Lecture notes: designing an antibody against a basic patch on a Holliday junction resolvase

The target is a Holliday junction resolvase, an enzyme that cuts four-way DNA junctions. The site poses a problem of charge. One helix presents R25, R29, K30 and R32, and the neighbouring loops add R39 and R40. Among all these positive groups sit two acids, D37 and D50, along with the small G35 and G41, the polar Q43 and the greasy V54. A binder has to answer positive charge with negative charge, yet still treat D37 and D50 as the acids they are, and it also needs side chains that lie well against arginine.

The binder is an antibody Fv with a heavy chain (HC) and a light chain (LC), each numbered sequentially from its first residue. In the starting model, HC N33, H35, P98 and P103 gather around D37, HC F58 lies over R39, G41 and V54, and HC K56 pairs with D50. On the other side, LC D32 and D98 form salt bridges with K30 and R29, and LC Y97 rests on R29. Structures and outcomes alike are computed, not measured: each verdict on binding rests on a predicted interface score.

Target sequence: MKRSFNRDEFVGSLDSRQKGARYERELARKFRAEGYDARRGQQYCGANGDADVVGLPGIHVEAKRVDRLQLQNAMDQAVRDARPGELPAVFHRKNNCKTLVTMRIDDWFKIYREWEAGNEVD
Starting binder sequence: VH: QVQLQESGPGLVQPSQSLSITCTVSGFSLKSFNVHWVRQSPGKGLEWLGVISDDGKPFYNAAFISRLSISKDNSKSQVFFKMNSLQTNDTAIYFCVRPRPFSPNFAYWGQGTLVTVSA VL: DVLMTQTPLSLPVSLGDQASISCRSSQTLLLDGYINFLEWYLQKPGQSPKLLIYKASNRFSGVPDRFSGSGSGTDFTLKISRVEAADLGVYYCFQLYDDPYTFGGGTKLEIK

Each variant below is compared with the incumbent, the best design so far, which at first is the starting design. Every variant carries at least two changes, so credit and blame are usually shared.

1. The first variant is HC F58P/P98A, and it is predicted to bind far worse than the incumbent, which stays. F58, in CDR-H2, covers target residues R39, G41 and V54; P98, in CDR-H3, rests against D37. The variant has no reliably modelled placement, so its new contacts cannot be read. A likely factor is lost bulk, since both replacements are smaller than the originals.

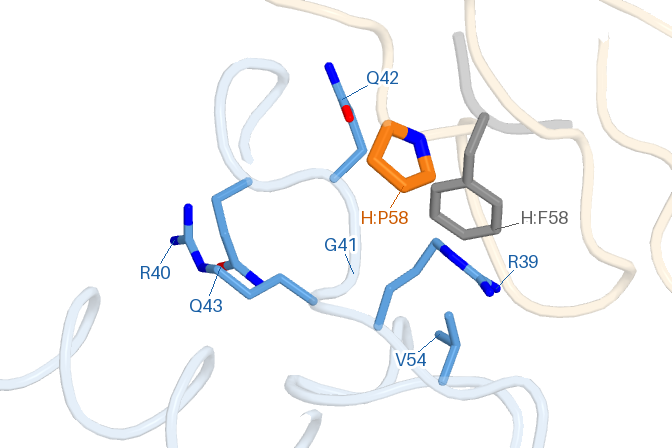
HC F58P near target residues R39, G41 and V54, with the old side chain gray, the new one orange and the target blue. Here and below, any dashes link polar atoms that lie close in one sampled model; the discussion ignores those that don't recur across predictions.

2. Next comes HC F58L/P103L with LC I35V. The calculation strongly disfavors it, and the incumbent is kept. F58 is again the broad contact with R39, G41 and V54. P103, in CDR-H3, touches R32, G35 and D37, while LC I35, in CDR-L1, sits against A33. The model again gives no dependable pose. Leucine is greasy but not aromatic, so it may be a poorer partner for R39, though three changes together leave the cause open.

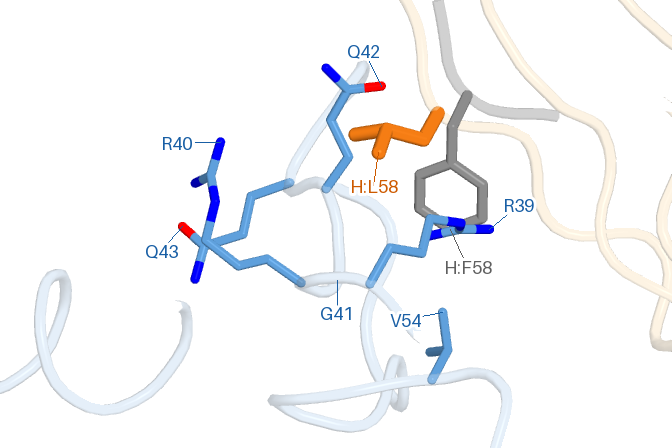
HC F58L near target residues R39, G41 and V54.

3. This variant pairs HC N33D with LC L96H, and it scores far below the incumbent, which is not replaced. N33, in CDR-H1, hydrogen-bonds to both the side chain and the backbone of D37. LC L96, in CDR-L3, uses its own backbone to reach R32. No trustworthy placement emerges for the variant. Aspartate at 33 would set a negative charge beside the target's D37, and that repulsion is a plausible reason for the drop.

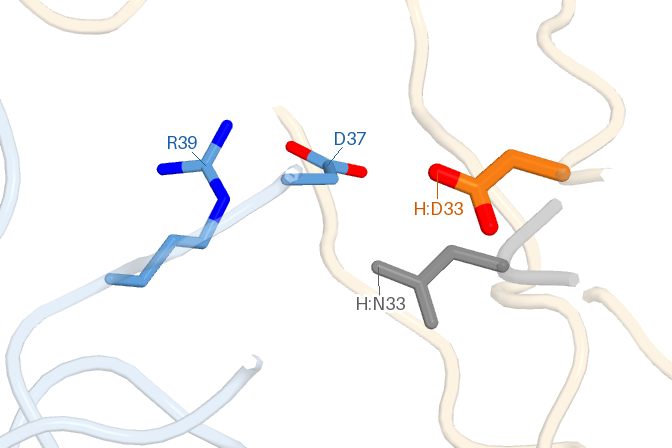
HC N33D near target residues D37 and R39.

4. HC N33A/F101L with LC D99G is the next variant; predicted affinity decreases sharply, and the incumbent remains. N33 makes the same hydrogen bonds to D37 as before. HC F101 and LC D99 have only marginal contact, with G35 and R39 respectively. The new interface cannot be modelled with confidence. Alanine's side chain cannot hydrogen-bond to D37, which probably matters, although the other two changes may contribute.

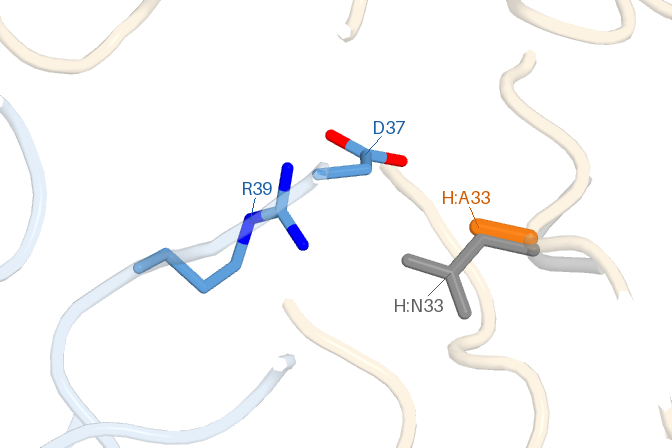
HC N33A near target residues D37 and R39, with the variant laid onto the earlier design's pose.

5. Here HC D54T joins LC Y97W, and the modelled interface improves, so both changes are carried forward. LC 97, in CDR-L3, keeps its contact with R29 and its backbone hydrogen bonds to R29 and R32. HC 54, in CDR-H2, goes from no steady contact to a marginal one with R83. Unchanged LC D99 now forms a salt bridge with R39. Tryptophan offers a larger aromatic face to R29, which may help, but the two changes are not separated.

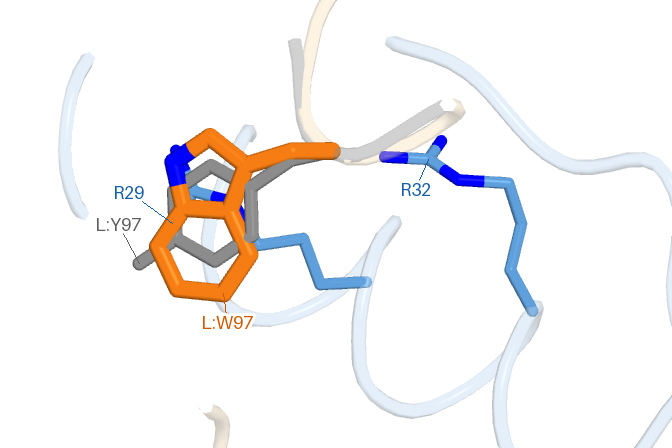
LC Y97W near target residues R29 and R32.

6. The variant HC P100Q/N104S with LC D99E is favored by the calculation over the incumbent and takes its place. Neither HC position, both in CDR-H3, has a steady target contact before or after. LC E99 keeps the salt bridge with R39 and also lies against that residue, while LC Y101 gives up its hydrogen bond to R39. Glutamate's longer side chain, with its charge unchanged, may suit R39 better, but the heavy-chain changes could also play a part.

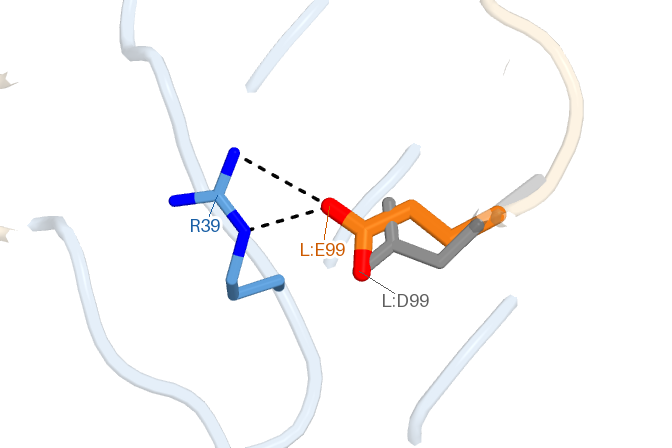
LC D99E near target residue R39.

7. HC N33D returns here, together with LC W97Y/E99D, and the variant is predicted to bind far worse; the incumbent holds. The light-chain changes restore the starting residues at two positions that meet R29, R32 and R39. The heavy-chain change again puts an acid opposite D37, where N33 had been hydrogen-bonding. The pose is not dependable. Since the starting design carried both Y97 and D99 in a confident model, the charge clash at D37 is the stronger suspect, though not an isolated one.

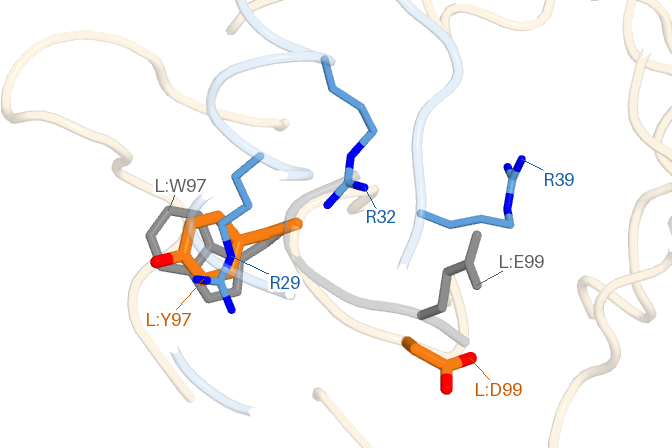
LC W97Y/E99D near target residues R29, R32 and R39, with the variant laid onto the earlier design's pose.

8. In HC N33W/F101H with LC E99K, predicted affinity falls by a large margin, and the incumbent is unchanged. N33 is bonded to D37, F101 only brushes G35, and E99 pairs with R39. The calculation cannot settle where the variant sits. Lysine at LC 99 would meet R39 with like charge, while tryptophan at HC 33 is much bulkier than asparagine; either could hurt.

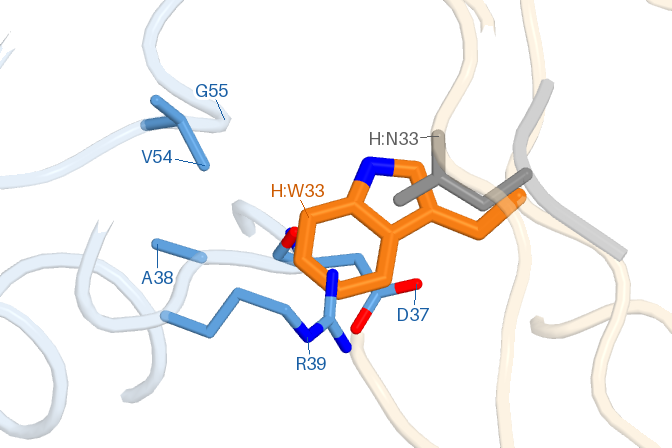
HC N33W near target residues D37, R39 and V54, with the variant laid onto the earlier design's pose.

9. The pair HC R99G with LC F37L scores above the incumbent and becomes the new one. HC 99, in CDR-H3, has no steady contact before or after. LC 37, in CDR-L1, still touches R29 and A33 but no longer R32, while LC Y101 gains a hydrogen bond to R32. HC N33 loses its packing on D37 but keeps its hydrogen bonds. Removing the positive R99 may ease repulsion from this basic surface, but the contacts do not prove it.

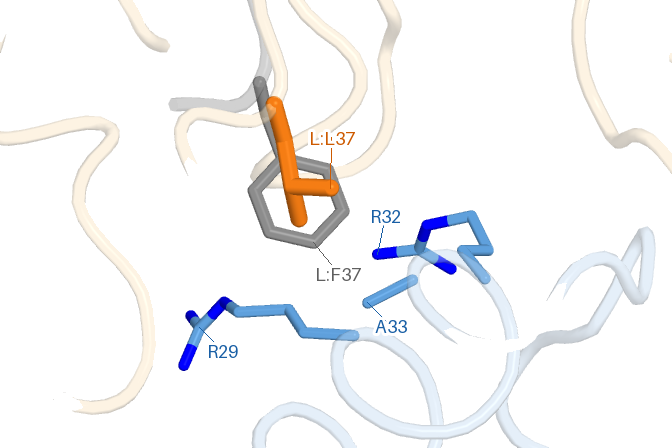
LC F37L near target residues R29, R32 and A33.

10. With HC V50L/F58S, both in CDR-H2, the modelled interface deteriorates, and the incumbent stays. L50 still rests on R39, as V50 did. F58 had covered R39, G41, Q43 and V54, whereas S58 has only slight contact with R39 and Q42. Nearby, K56 loses its hydrogen bond to the backbone of G41, Y59 its backbone bond to Q43, and I64 its contact with Y44. Serine is probably too small to fill phenylalanine's place.

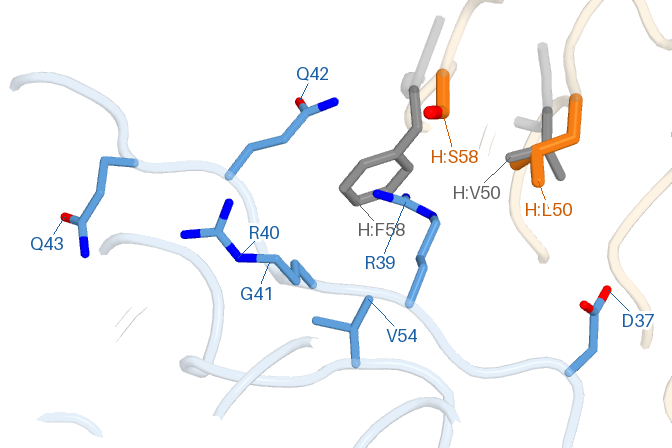
HC F58S/V50L near target residues R39, G41, Q43 and V54.

11. HC Y59F/P103H is predicted to bind worse than the incumbent, which is retained. F59 keeps the hydrogen bond to Q43, as expected for a bond made by the backbone. H103 still touches R32 and D37 and adds hydrogen bonds to G35 and D37, but its packing on G35 goes, and LC Y101 loses its bond to R32. With contacts both gained and lost, the interface does not clearly explain the result.

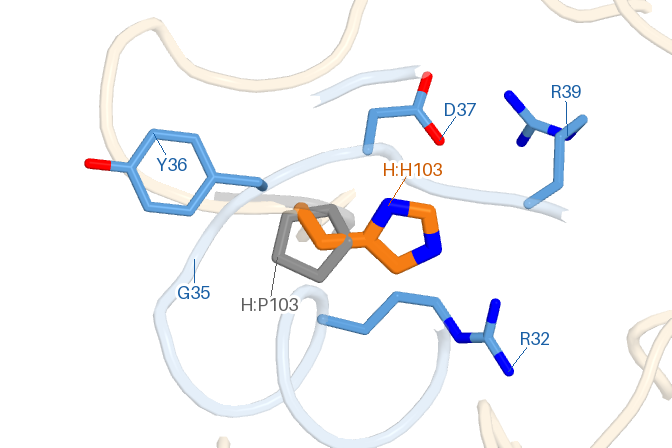
HC P103H near target residues R32, G35 and D37.

12. The variant HC K56I with LC I35W/W97D scores far below the incumbent, which stands. K56, in CDR-H2, had a salt bridge with D50 and a hydrogen bond to the backbone of G41; I56 has neither. W35 still rests on A33. D97 gains a salt bridge with R29, but neighbouring LC D98 loses its own, and Y101 lets go of R32. An uncharged isoleucine cannot answer D50, a likely part of the loss.

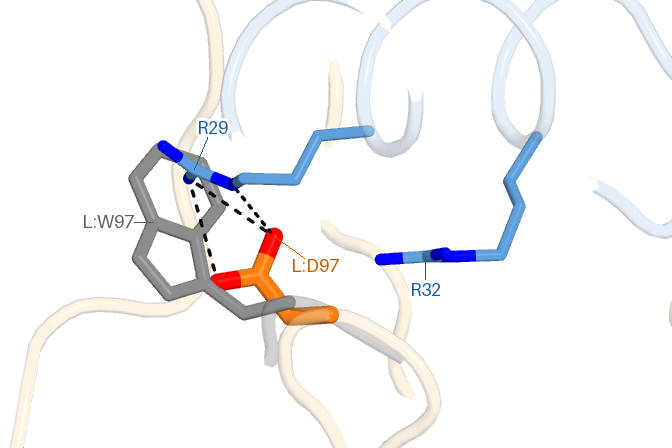
LC W97D near target residues R29 and R32.

13. HC F58W/P103G with LC E99D comes next; it is heavily disfavored by the calculation, and the incumbent remains. W58 stays on R39 and Q43 and reaches R40 and Q42, but leaves G41 and V54. G103 keeps only a backbone bond to G35, without P103's packing on R32, G35 and D37. D99 has no steady contact, so the pairing with R39 is gone. Glycine has no side chain to pack with, which probably contributes.

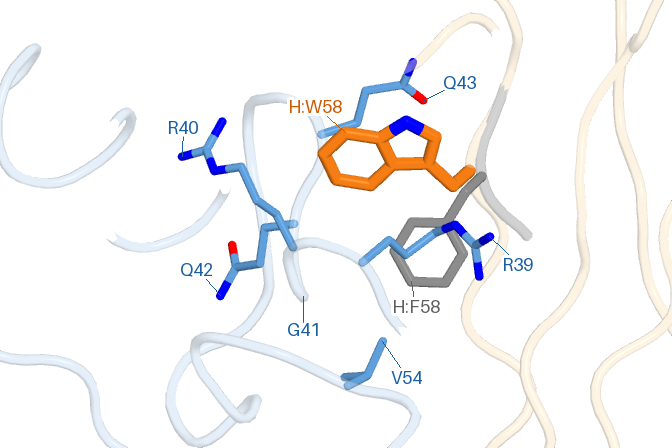
HC F58W near target residues R39, G41, Q43 and V54.

14. The last variant joins HC P103F to LC W97H, and it is predicted to bind far worse, so nothing is carried forward. F103 still covers R32, G35 and D37, and takes over the backbone bond to G35 from HC S102. H97 keeps the contacts with R29 and R32 and adds a hydrogen bond to R29. LC Y101 switches its bond from R32 to R39. So much is preserved that the contacts do not explain so large a drop.

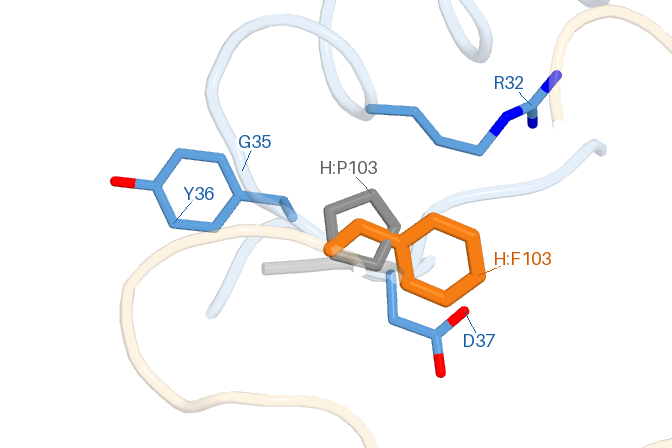
HC P103F near target residues R32, G35 and D37.

The overall best is therefore the variant from paragraph 9. It carries HC D54T/R99G/P100Q/N104S and LC F37L/Y97W/D99E, and is predicted to bind far better than the starting design.

Final binder sequence: VH: QVQLQESGPGLVQPSQSLSITCTVSGFSLKSFNVHWVRQSPGKGLEWLGVISDTGKPFYNAAFISRLSISKDNSKSQVFFKMNSLQTNDTAIYFCVRPGQFSPSFAYWGQGTLVTVSA VL: DVLMTQTPLSLPVSLGDQASISCRSSQTLLLDGYINLLEWYLQKPGQSPKLLIYKASNRFSGVPDRFSGSGSGTDFTLKISRVEAADLGVYYCFQLWDEPYTFGGGTKLEIK

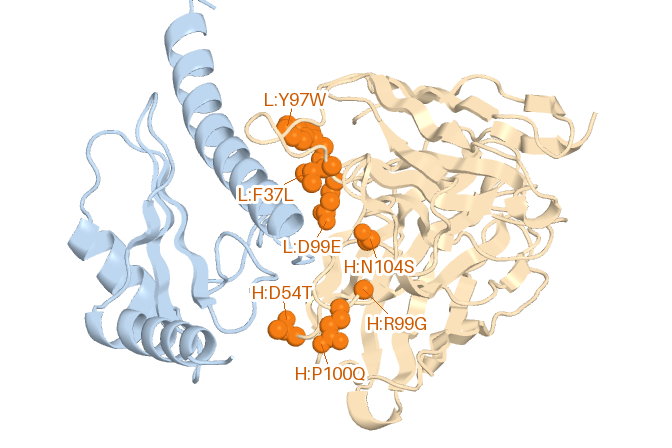
The whole final complex, with the target pale blue, the binder pale orange, and the side chains that differ from the start as orange spheres.

What does this target want from a binder? Around D37, the predictions favor a small polar side chain that can hydrogen-bond: asparagine at HC 33 outscores every variant with aspartate, alanine or tryptophan there, though each came with other changes. Over R39, G41 and V54, they favor phenylalanine at HC 58; proline, leucine, serine and tryptophan all appear only in losing variants. Proline at HC 103 likewise outlasts leucine, histidine, glycine and phenylalanine, but the contacts give no single reason. At HC 56, a positive side chain suits D50, on the evidence of one combined variant.

On the light-chain side, the basic residues call for acids and a broad aromatic. Tryptophan at LC 97 is favored against R29, glutamate at LC 99 pairs with R39, and D32 and D98 hold salt bridges in the final model. Leucine at LC 37 is accepted. What the predictions advise against is an acid facing D37, a lost positive charge opposite D50, a lysine facing R39, and shrinking the side chain at HC 58. Since no change was tried alone, these are preferences to test, not rules.